# Designing a minibinder against shikimate kinase

This site on shikimate kinase from a Spirochaetales bacterium confronts a binder with mixed chemistry: exposed hydrophobic side chains lie among arginines, lysines and acidic residues. A partner has to cover the greasy surface while accommodating the charges around it. All structures and binding effects described here are computed rather than measured, and they may be mistaken.

Target sequence: MTVQLLGMKHTGKSSLGKKLAQVRRLPFRDRDQLLENLPEAQGRSARDVFRAGGKELFQRLEALAAAGAVQEMRRAPLVLAWGGGTIDNPPAVKHLASIGVLIHLKEKPELLFERILKGGLPAFLSPVHPWEDFQVLYRERTLRMREVCTLELELNGVDLDTAFRRLSESLESLDRPTGE

Starting minibinder, 69 residues: SPLSPEEEERVYQLLKSFLEKGNFENLVDLIEKYNDPPLFQRLFARYLKENEGSPQAEKNIKDFLKFIF

The two are predicted to dock like this:
């Protein structure tokens, strides 16, 4: 069973995805890996692709990578971690939402913003009110992720081991026939 | 040390261009190159003031924040 992990940046999609893939003996992929492996990336990193062509090139290649990932998923199950911004790319979402189980990893916005602050960039941005704009983005993205996901997993600040146990239990529930 | 007025203007025009063209990774590179929070606080404040009420400028800032977040 293919599993796709969605979520805002800093929700631990890659860490949980790698652990899930290891336990289930499945390949692990993330959005940047898929994009960087395209011939069209010309050996560039995802960041260098964005430097070369901005959002338009990046999203075009992201959608192409998504289509390729779906072909791989049709041949065998895998675990995919989305990028934090993949939900903002409708062609990519249309491809990816067609197959597997989509798990929205949902975290408290205050905890996510705390992690963003540790990255250092918000100190340069104080005039643009990053907390208020983050809350708007959080609401917009979580609504769209809810619309496409199979289920939501509330993290509520738990550690990786607890988050993984809850993820595993949720996936087992989906695999079981109802109520006997 | 502070940048000359000509250097600061040049950095502002790069910041403005990167915001307007959506070259957000280049904007991050610019911020990291100078590593000067007070400078960029002034430059972002200037952009907001010069573009007060502009729907396109509001979108440019929103898109950059989406890129960071």
């Amino acid at each position: 069973m293919t599993v796709q992990l969605l979520g805002m940046k800093h929700t631990g999609k890659s860490s949980l995805g790698k652990k899930l893939a290891q336990v289930r003996r499945l390949p692990f992929r993330d959005r940047d890996q898929l994009l960087e492996n395209l011939p069209e990336a010309q050996g560039r990193s995802a960041r260098d692709v964005f430097r070369a062509g901005g959002k338009e090139l990046f999203q075009r290649l992201e959608a192409l990578a998504a289509a390729g990932a779906v072909q791989e998923m049709r041949r065998a199950p895998l675990v995919l971690a989305w990028g934090g911004g993949t939900i903002d790319n409708p062609p990519a979402v249309k491809h990816l939402a067609s197959i597997g189980v989509l798990i929205h990893l949902k975290e408290k916005p205050e905890l996510l913003f705390e992690r963003i602050l540790k990255g250092g960039l918000p100190a340069f941005l104080s005039p643009v009110h990053p907390w208020e704009d983050f809350q708007v983005l959080y609401r917009e993205r979580t609504l769209r992720m809810r619309e496409v996901c199979t289920l939501e997993l509330e993290l509520n600040g738990v550690d990786l081991d607890t988050a993984f146990r809850r993820l595993s239990e949720s996936l087992e529930s989906l695999d079981r026939p109802t109520g006997e | 040390s502070p940048l000359s007025p000509e250097e600061e203007e040049r950095v502002y025009q790069l910041l403005k261009s990167f915001l307007e063209k959506g070259n957000f990774e280049n904007l991050v590179d610019l911020i990291e190159k100078y590593n000067d929070p007070p400078l960029f606080q002034r430059l972002f404040a200037r952009y907001l003031k010069e573009n007060e009420g502009s729907p396109q400028a509001e979108k440019n800032i929103k898109d950059f924040l989406k890129f960071i977040f």

In the starting model, the binder's helix 2 meets target R47, F50 and R51, helix 3 lies along target A123 to V128, and helix 4 reaches target D133, L137 and R141. The binder's last residue, F69, occupies a hydrophobic pocket. Each candidate is made from the current lead, initially this starting design.

## Q41->L + F69->Y

Benchmarked against the current lead, the Q41->L + F69->Y candidate ranks far lower for predicted binding. In the lead, Q41 on helix 3 hydrogen-bonds to the backbone of target A123, and F69 nestles among target F113, I116, P130, F134 and L137. Leucine cannot form that bond, and tyrosine brings a hydroxyl to nonpolar surroundings. Either could hurt, but the candidate cannot be placed reliably on the target.

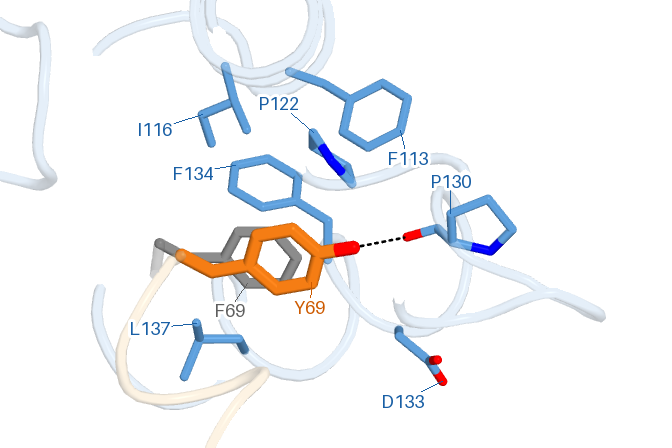
F69->Y beside target F113, I116, F134 and L137, with the old side chain gray, the new one orange and target residues blue. These views use one predicted model apiece and draw its polar contacts as dashes; a bond that most other predictions lack is treated as absent in the text.

## Q41->H

With Q41->H, the modelled complex stays about as strong as before. Histidine preserves the hydrogen bond to target A123 and the contact with P127, and also touches F124 and S126. Elsewhere, binder G22 and D63 engage target K55, though binder K59 brings a like charge near it. The added contacts give no clear advantage, so the lead stands.

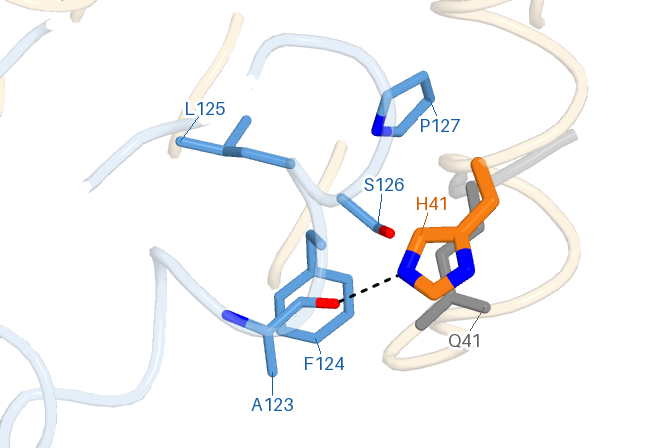
Q41->H beside target A123, F124, S126 and P127.

## F40->D + F69->E

F40->D + F69->E yields a binder predicted to grip the target far less firmly than the current lead. No dependable bound arrangement emerges. Binder F40 on helix 3 normally rests against target F124, while F69 fills the hydrophobic pocket. Carboxylates are costly to strip of water and probably suit neither surface, although the two effects cannot be separated.

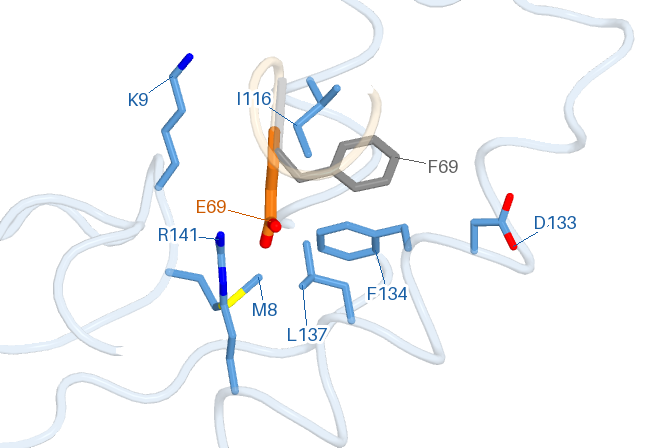
F69->E, with the candidate laid onto the earlier design's pose, near target I116, D133, F134 and L137.

## N23->Q + Q41->H

Swap in N23->Q + Q41->H and the design ends up a stronger predicted binder. Binder N23, in a loop, has no lasting target contact, whereas glutamine, one methylene longer, hydrogen-bonds to the backbone of target R51. H41 again bonds to target A123 and touches F124, S126 and P127. Since histidine alone makes little difference, the reach of Q23 probably tips the balance. Both changes enter the lead.

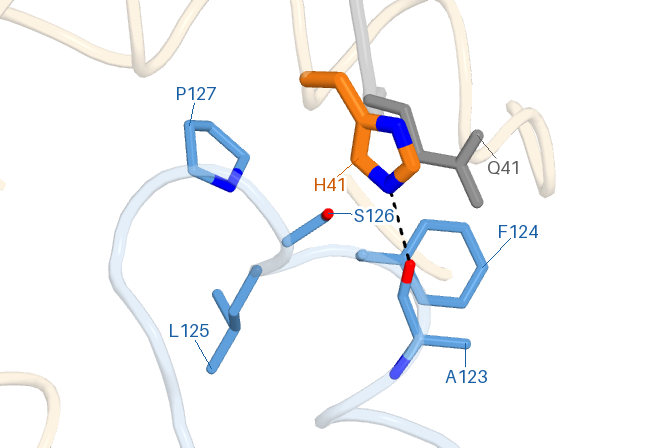
Q41->H along the target stretch from A123 to P127.

## G22->Q + H41->Q

G22->Q + H41->Q seems to diminish predicted affinity. Binder loop residue 22 keeps its backbone hydrogen bond with target K55 and now also leans against that residue. Q41 still bonds to target A123 but loses F124 and P127. The loop may prefer glycine's flexibility, or the histidine ring may be missed; this pair does not distinguish them.

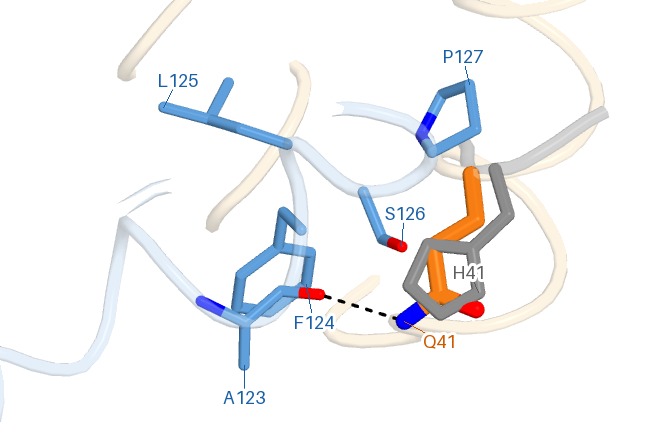
H41->Q beside target A123, F124, S126 and P127.

## E25->D + D36->E

Given E25->D + D36->E, the candidate is expected to fall far short of the current lead in binding. In the lead, E25 on helix 2 forms salt bridges with target R47 and R51, while loop residue D36 only grazes target F124. Both changes conserve charge. Aspartate's shorter reach and poorer fit to helices are plausible causes, but there is no trustworthy model of the complex to check.

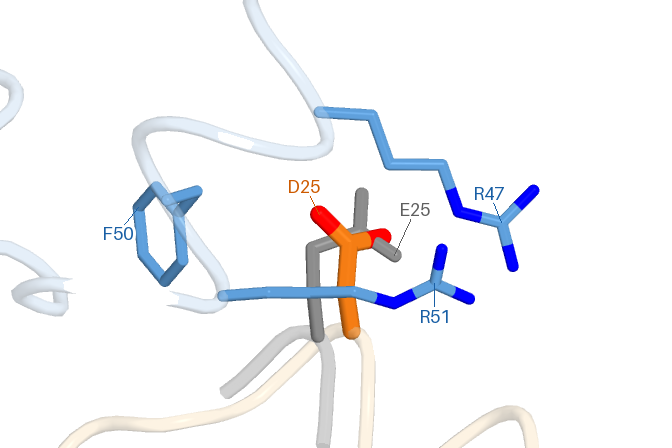
E25->D beside target R47, F50 and R51.

## D63->A + K66->Y

Set against the current lead, D63->A + K66->Y ranks lower for computed binding. Both positions lie on binder helix 4. Alanine removes the salt bridge to target K55, which also loses contact with binder G22 and F24. Tyrosine stays against target L137, but the backbone hydrogen bond from position 66 to target R141 disappears. These losses apparently outweigh new hydrophobic contacts elsewhere.

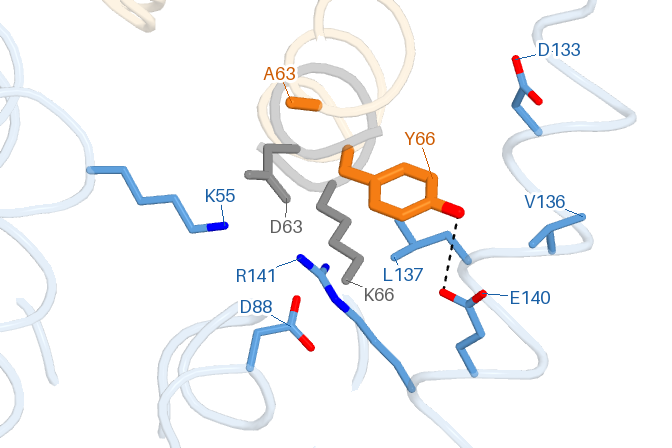
D63->A + K66->Y near target K55, L137, E140 and R141.

## F24->Y + I68->E

Owing to F24->Y + I68->E, the modelled complex weakens greatly. Y24 on binder helix 2 retains target F50 but loses K55. E68 on helix 4 remains against target L121 and gives up the backbone hydrogen bond to target K9. Pressing a charge against leucine is likely unfavorable, though the new hydroxyl at position 24 may share the blame.

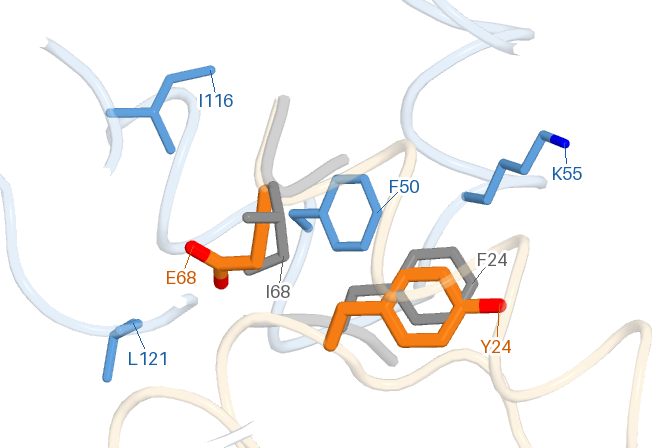
F24->Y + I68->E near target F50, K55, I116 and L121.

## N26->D + K66->R

N26->D + K66->R yields a binder predicted to hold the target much less firmly than the current lead. D26 on helix 2 gains a salt bridge to target R51, and R66 gains one to target E140. However, R66 also approaches the positive target R144 and loses the backbone bond to R141, while binder G22 and F24 release target K55. New salt bridges, it appears, need not repay the disruption around them.

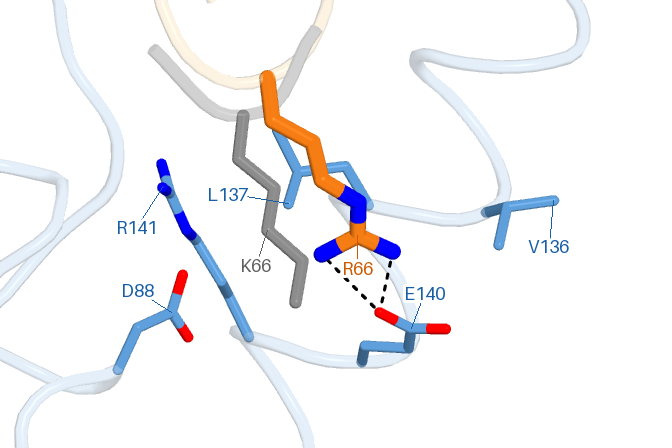
K66->R near target D88, L137, E140 and R141.

## E25->Q + H41->Q

Swap in E25->Q + H41->Q and the candidate is predicted to bind much like the current lead, which stays in place. Binder Q25 lies against target R47, F50 and R51 without salt bridges, and Q41 keeps the hydrogen bond to target A123. Glutamine is nearly the shape of glutamate, which suggests that fit matters more than charge at position 25.

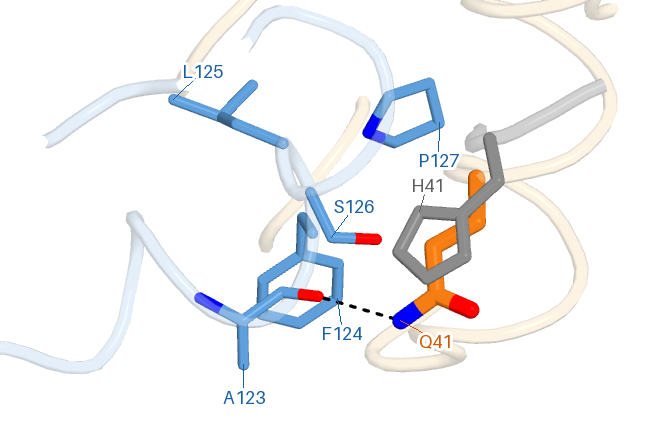
H41->Q along target residues A123 to P127.

## F24->L

F24->L appears to lower computed affinity. The lead's phenylalanine contacts target F50 and K55, whereas leucine hardly reaches F50. Target K55 also loses its backbone bond with binder G22 and its salt bridge with D63. Hydrophobicity alone seems insufficient here: the broad aromatic ring may help hold the neighboring polar contacts in position.

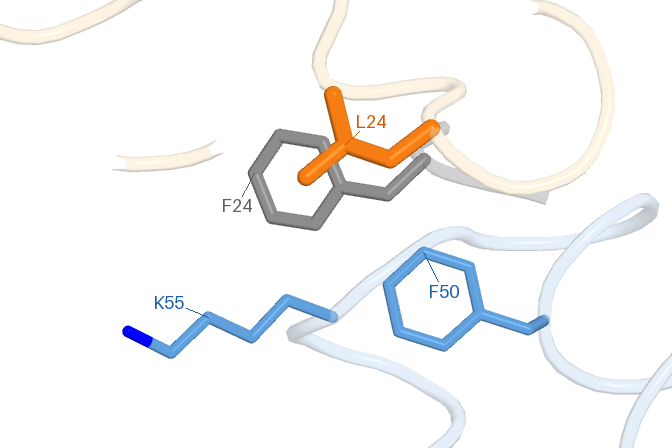
F24->L beside target F50 and K55.

## F69->W

Given F69->W, the candidate is expected to bind far more weakly than the current lead. Tryptophan touches the same target residues, I116, P130, D133, F134 and L137, so the local contacts do not explain the drop. Farther away, binder G22 and F24 lose target K55, and H41 loses target S126. The larger ring may fit only by shifting the whole binder.

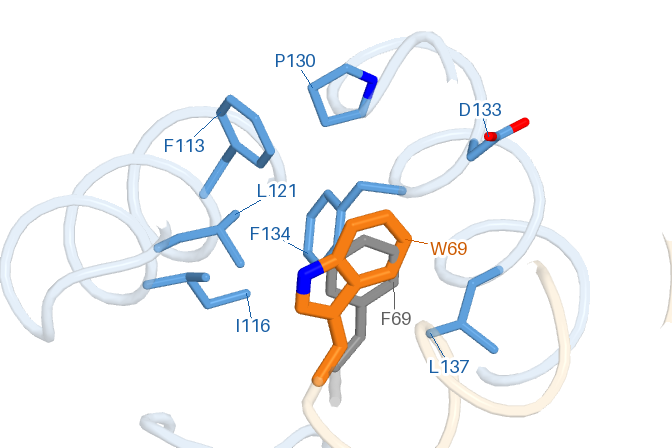
F69->W among target I116, P130, D133, F134 and L137.

## S1->M + F64->M

Compared with the current lead, the S1->M + F64->M candidate ranks higher for predicted binding. Binder residue 1 has no persistent target contact in either form, and residue 64 on helix 4 only brushes target L125 before and after. Binder L48 does regain target P127. Flexible methionine might let the helices settle differently, but the contacts offer little explanation. Both changes are carried forward.

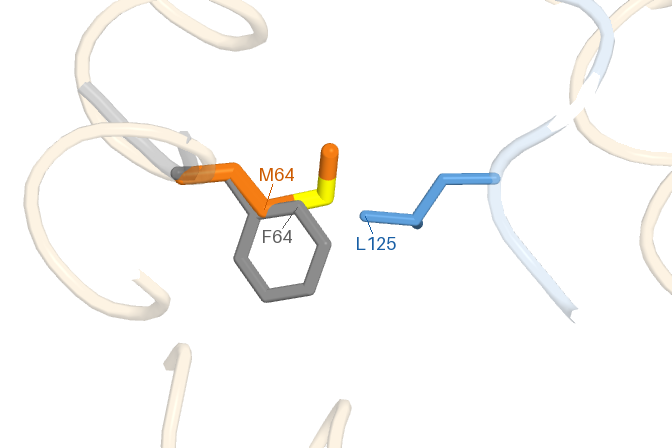
F64->M beside target L125.

## L15->V + L65->K

Owing to L15->V + L65->K, the complex is predicted to strengthen. On binder helix 4, L65 presents a nonpolar side chain to the acidic target D133, and lysine turns that contact into a salt bridge. This is the likeliest source of the gain, although V15 on helix 1 could act indirectly without touching the target. The candidate becomes the current lead.

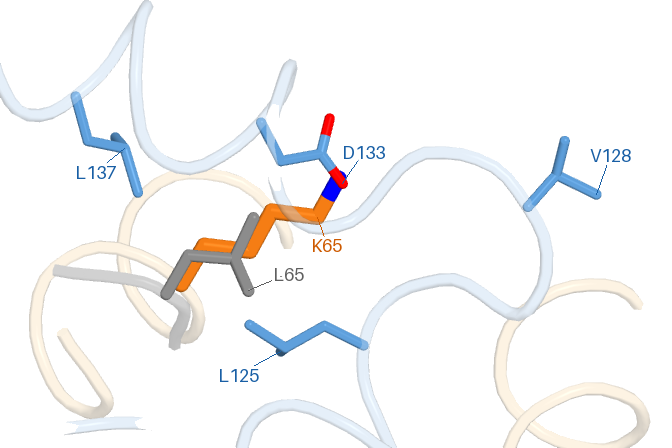
L65->K near target L125, V128, D133 and L137.

## E25->W

E25->W yields a binder with a far looser predicted grip than the current lead. Tryptophan still contacts target R47, F50 and R51 but cannot form salt bridges with the arginines. The earlier Q25 candidate also lacks those bridges and holds its ground, so lost charge is probably not the whole story. The bulky indole may suit this polar spot poorly.

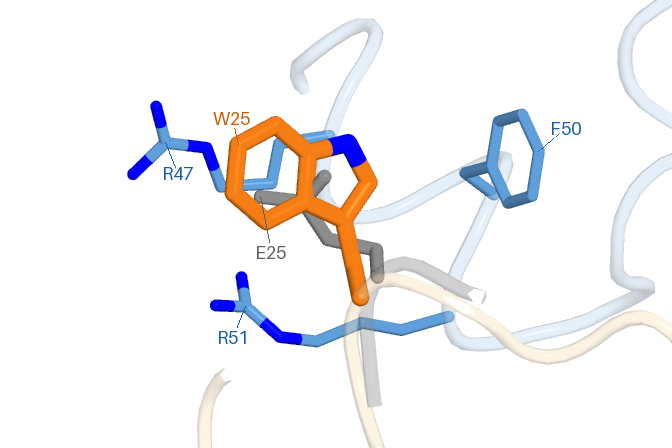
E25->W beside target R47, F50 and R51.

## H41->R + K65->E

Swap in H41->R + K65->E and the design ends up a much weaker binder in the prediction. Binder R41 merely skims target A123, F124, S126 and P127, without the hydrogen bond to the A123 backbone. E65 replaces the salt bridge to target D133 with like charges side by side. Poorer fit and repulsion could both contribute.

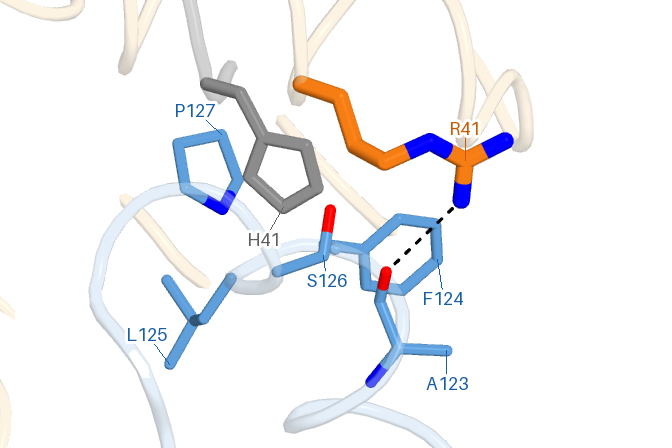
H41->R beside target A123, F124, S126 and P127.

## H41->I + K66->H

H41->I + K66->H seems to cut modelled affinity sharply. The isoleucine side chain cannot hydrogen-bond to target A123 and touches only P127. Binder H66 keeps target L137 and R141, but exchanges the lead's salt bridge to target E140 for hydrogen bonds to D88 and E140. The loss at position 41 looks more damaging, though neither change is tested alone.

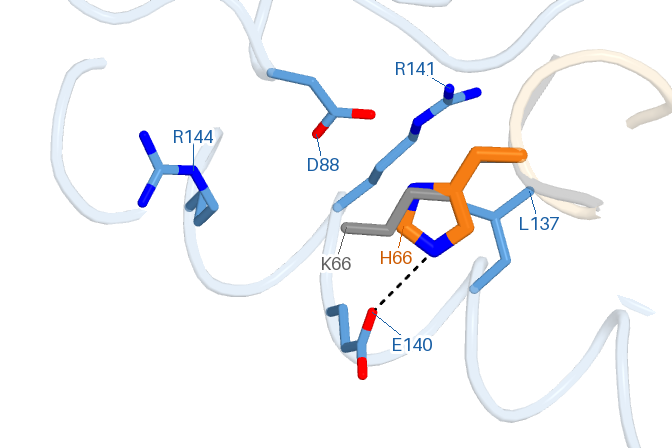
K66->H near target D88, L137, E140 and R141.

## E32->K

Given E32->K, the candidate is expected to surpass the current lead in binding. Residue 32 on binder helix 2 makes only glancing contact with target L121 in either form. Elsewhere, the backbone of binder I68 recovers its hydrogen bond to target K9. The charge reversal may act through longer-range electrostatics or a small shift in seating, as its own contacts do not explain the gain. The change is kept.

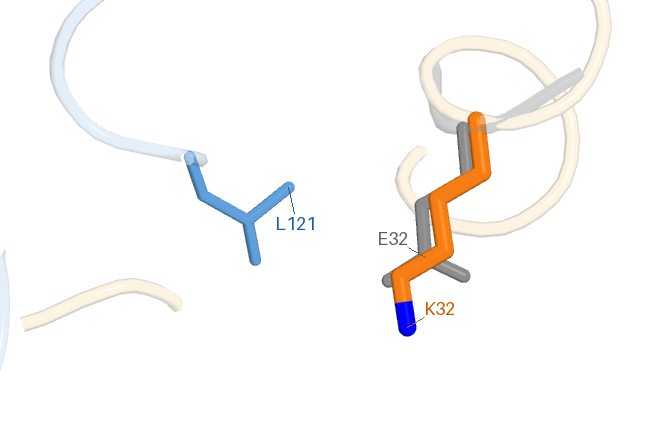
E32->K beside target L121.

## The resulting design

The best design overall carries S1->M + L15->V + N23->Q + E32->K + Q41->H + F64->M + L65->K. It is predicted to bind far better than the starting design, and its interface is modelled with confidence.

Final sequence: MPLSPEEEERVYQLVKSFLEKGQFENLVDLIKKYNDPPLFHRLFARYLKENEGSPQAEKNIKDMKKFIF

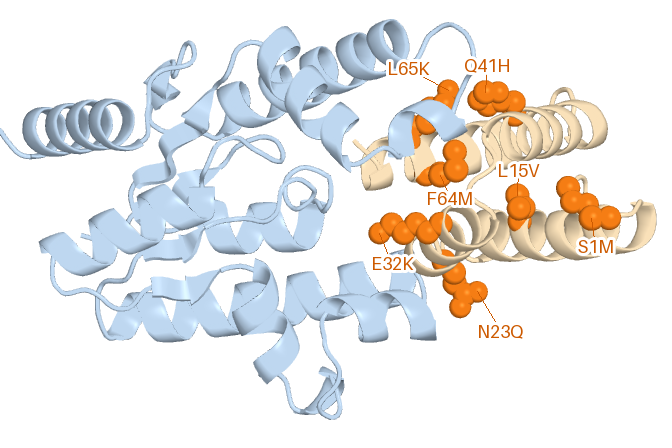
The whole final complex, with the target pale blue, the binder pale orange and side chains that differ from the start as orange spheres.

## What this target wants from a binder

The predictions favor a closely fitted hydrophobic center. Binder F24 and F67 cover target F50, V28 and I68 meet target L121, and I31, P37 and F40 surround target F124. Binder F44 and M64 contact target L125, and F69 fills the pocket by target I116, F134 and L137. Phenylalanine is preferred to leucine at 24 and to tryptophan at 69.

Around that center, the predictions favor side chains that reach the target's backbone: glutamine at binder position 23 for target R51, and histidine or glutamine at 41 for target A123. Binder position 25 suits glutamate or the similarly shaped glutamine. The best model also pairs binder D63 with target K55 and binder K65 with target D133, keeps binder G22 and K66, and benefits from lysine at 32 for unclear reasons.

The computed results argue against bulk at binder positions 25 and 69. On the less certain evidence of paired changes, they also discourage acids at 40, 65, 68 and 69, aspartate at 25, and aliphatic residues or arginine at 41. Several weaker candidates let go of target K55, so a new contact is best judged together with what it displaces across the interface.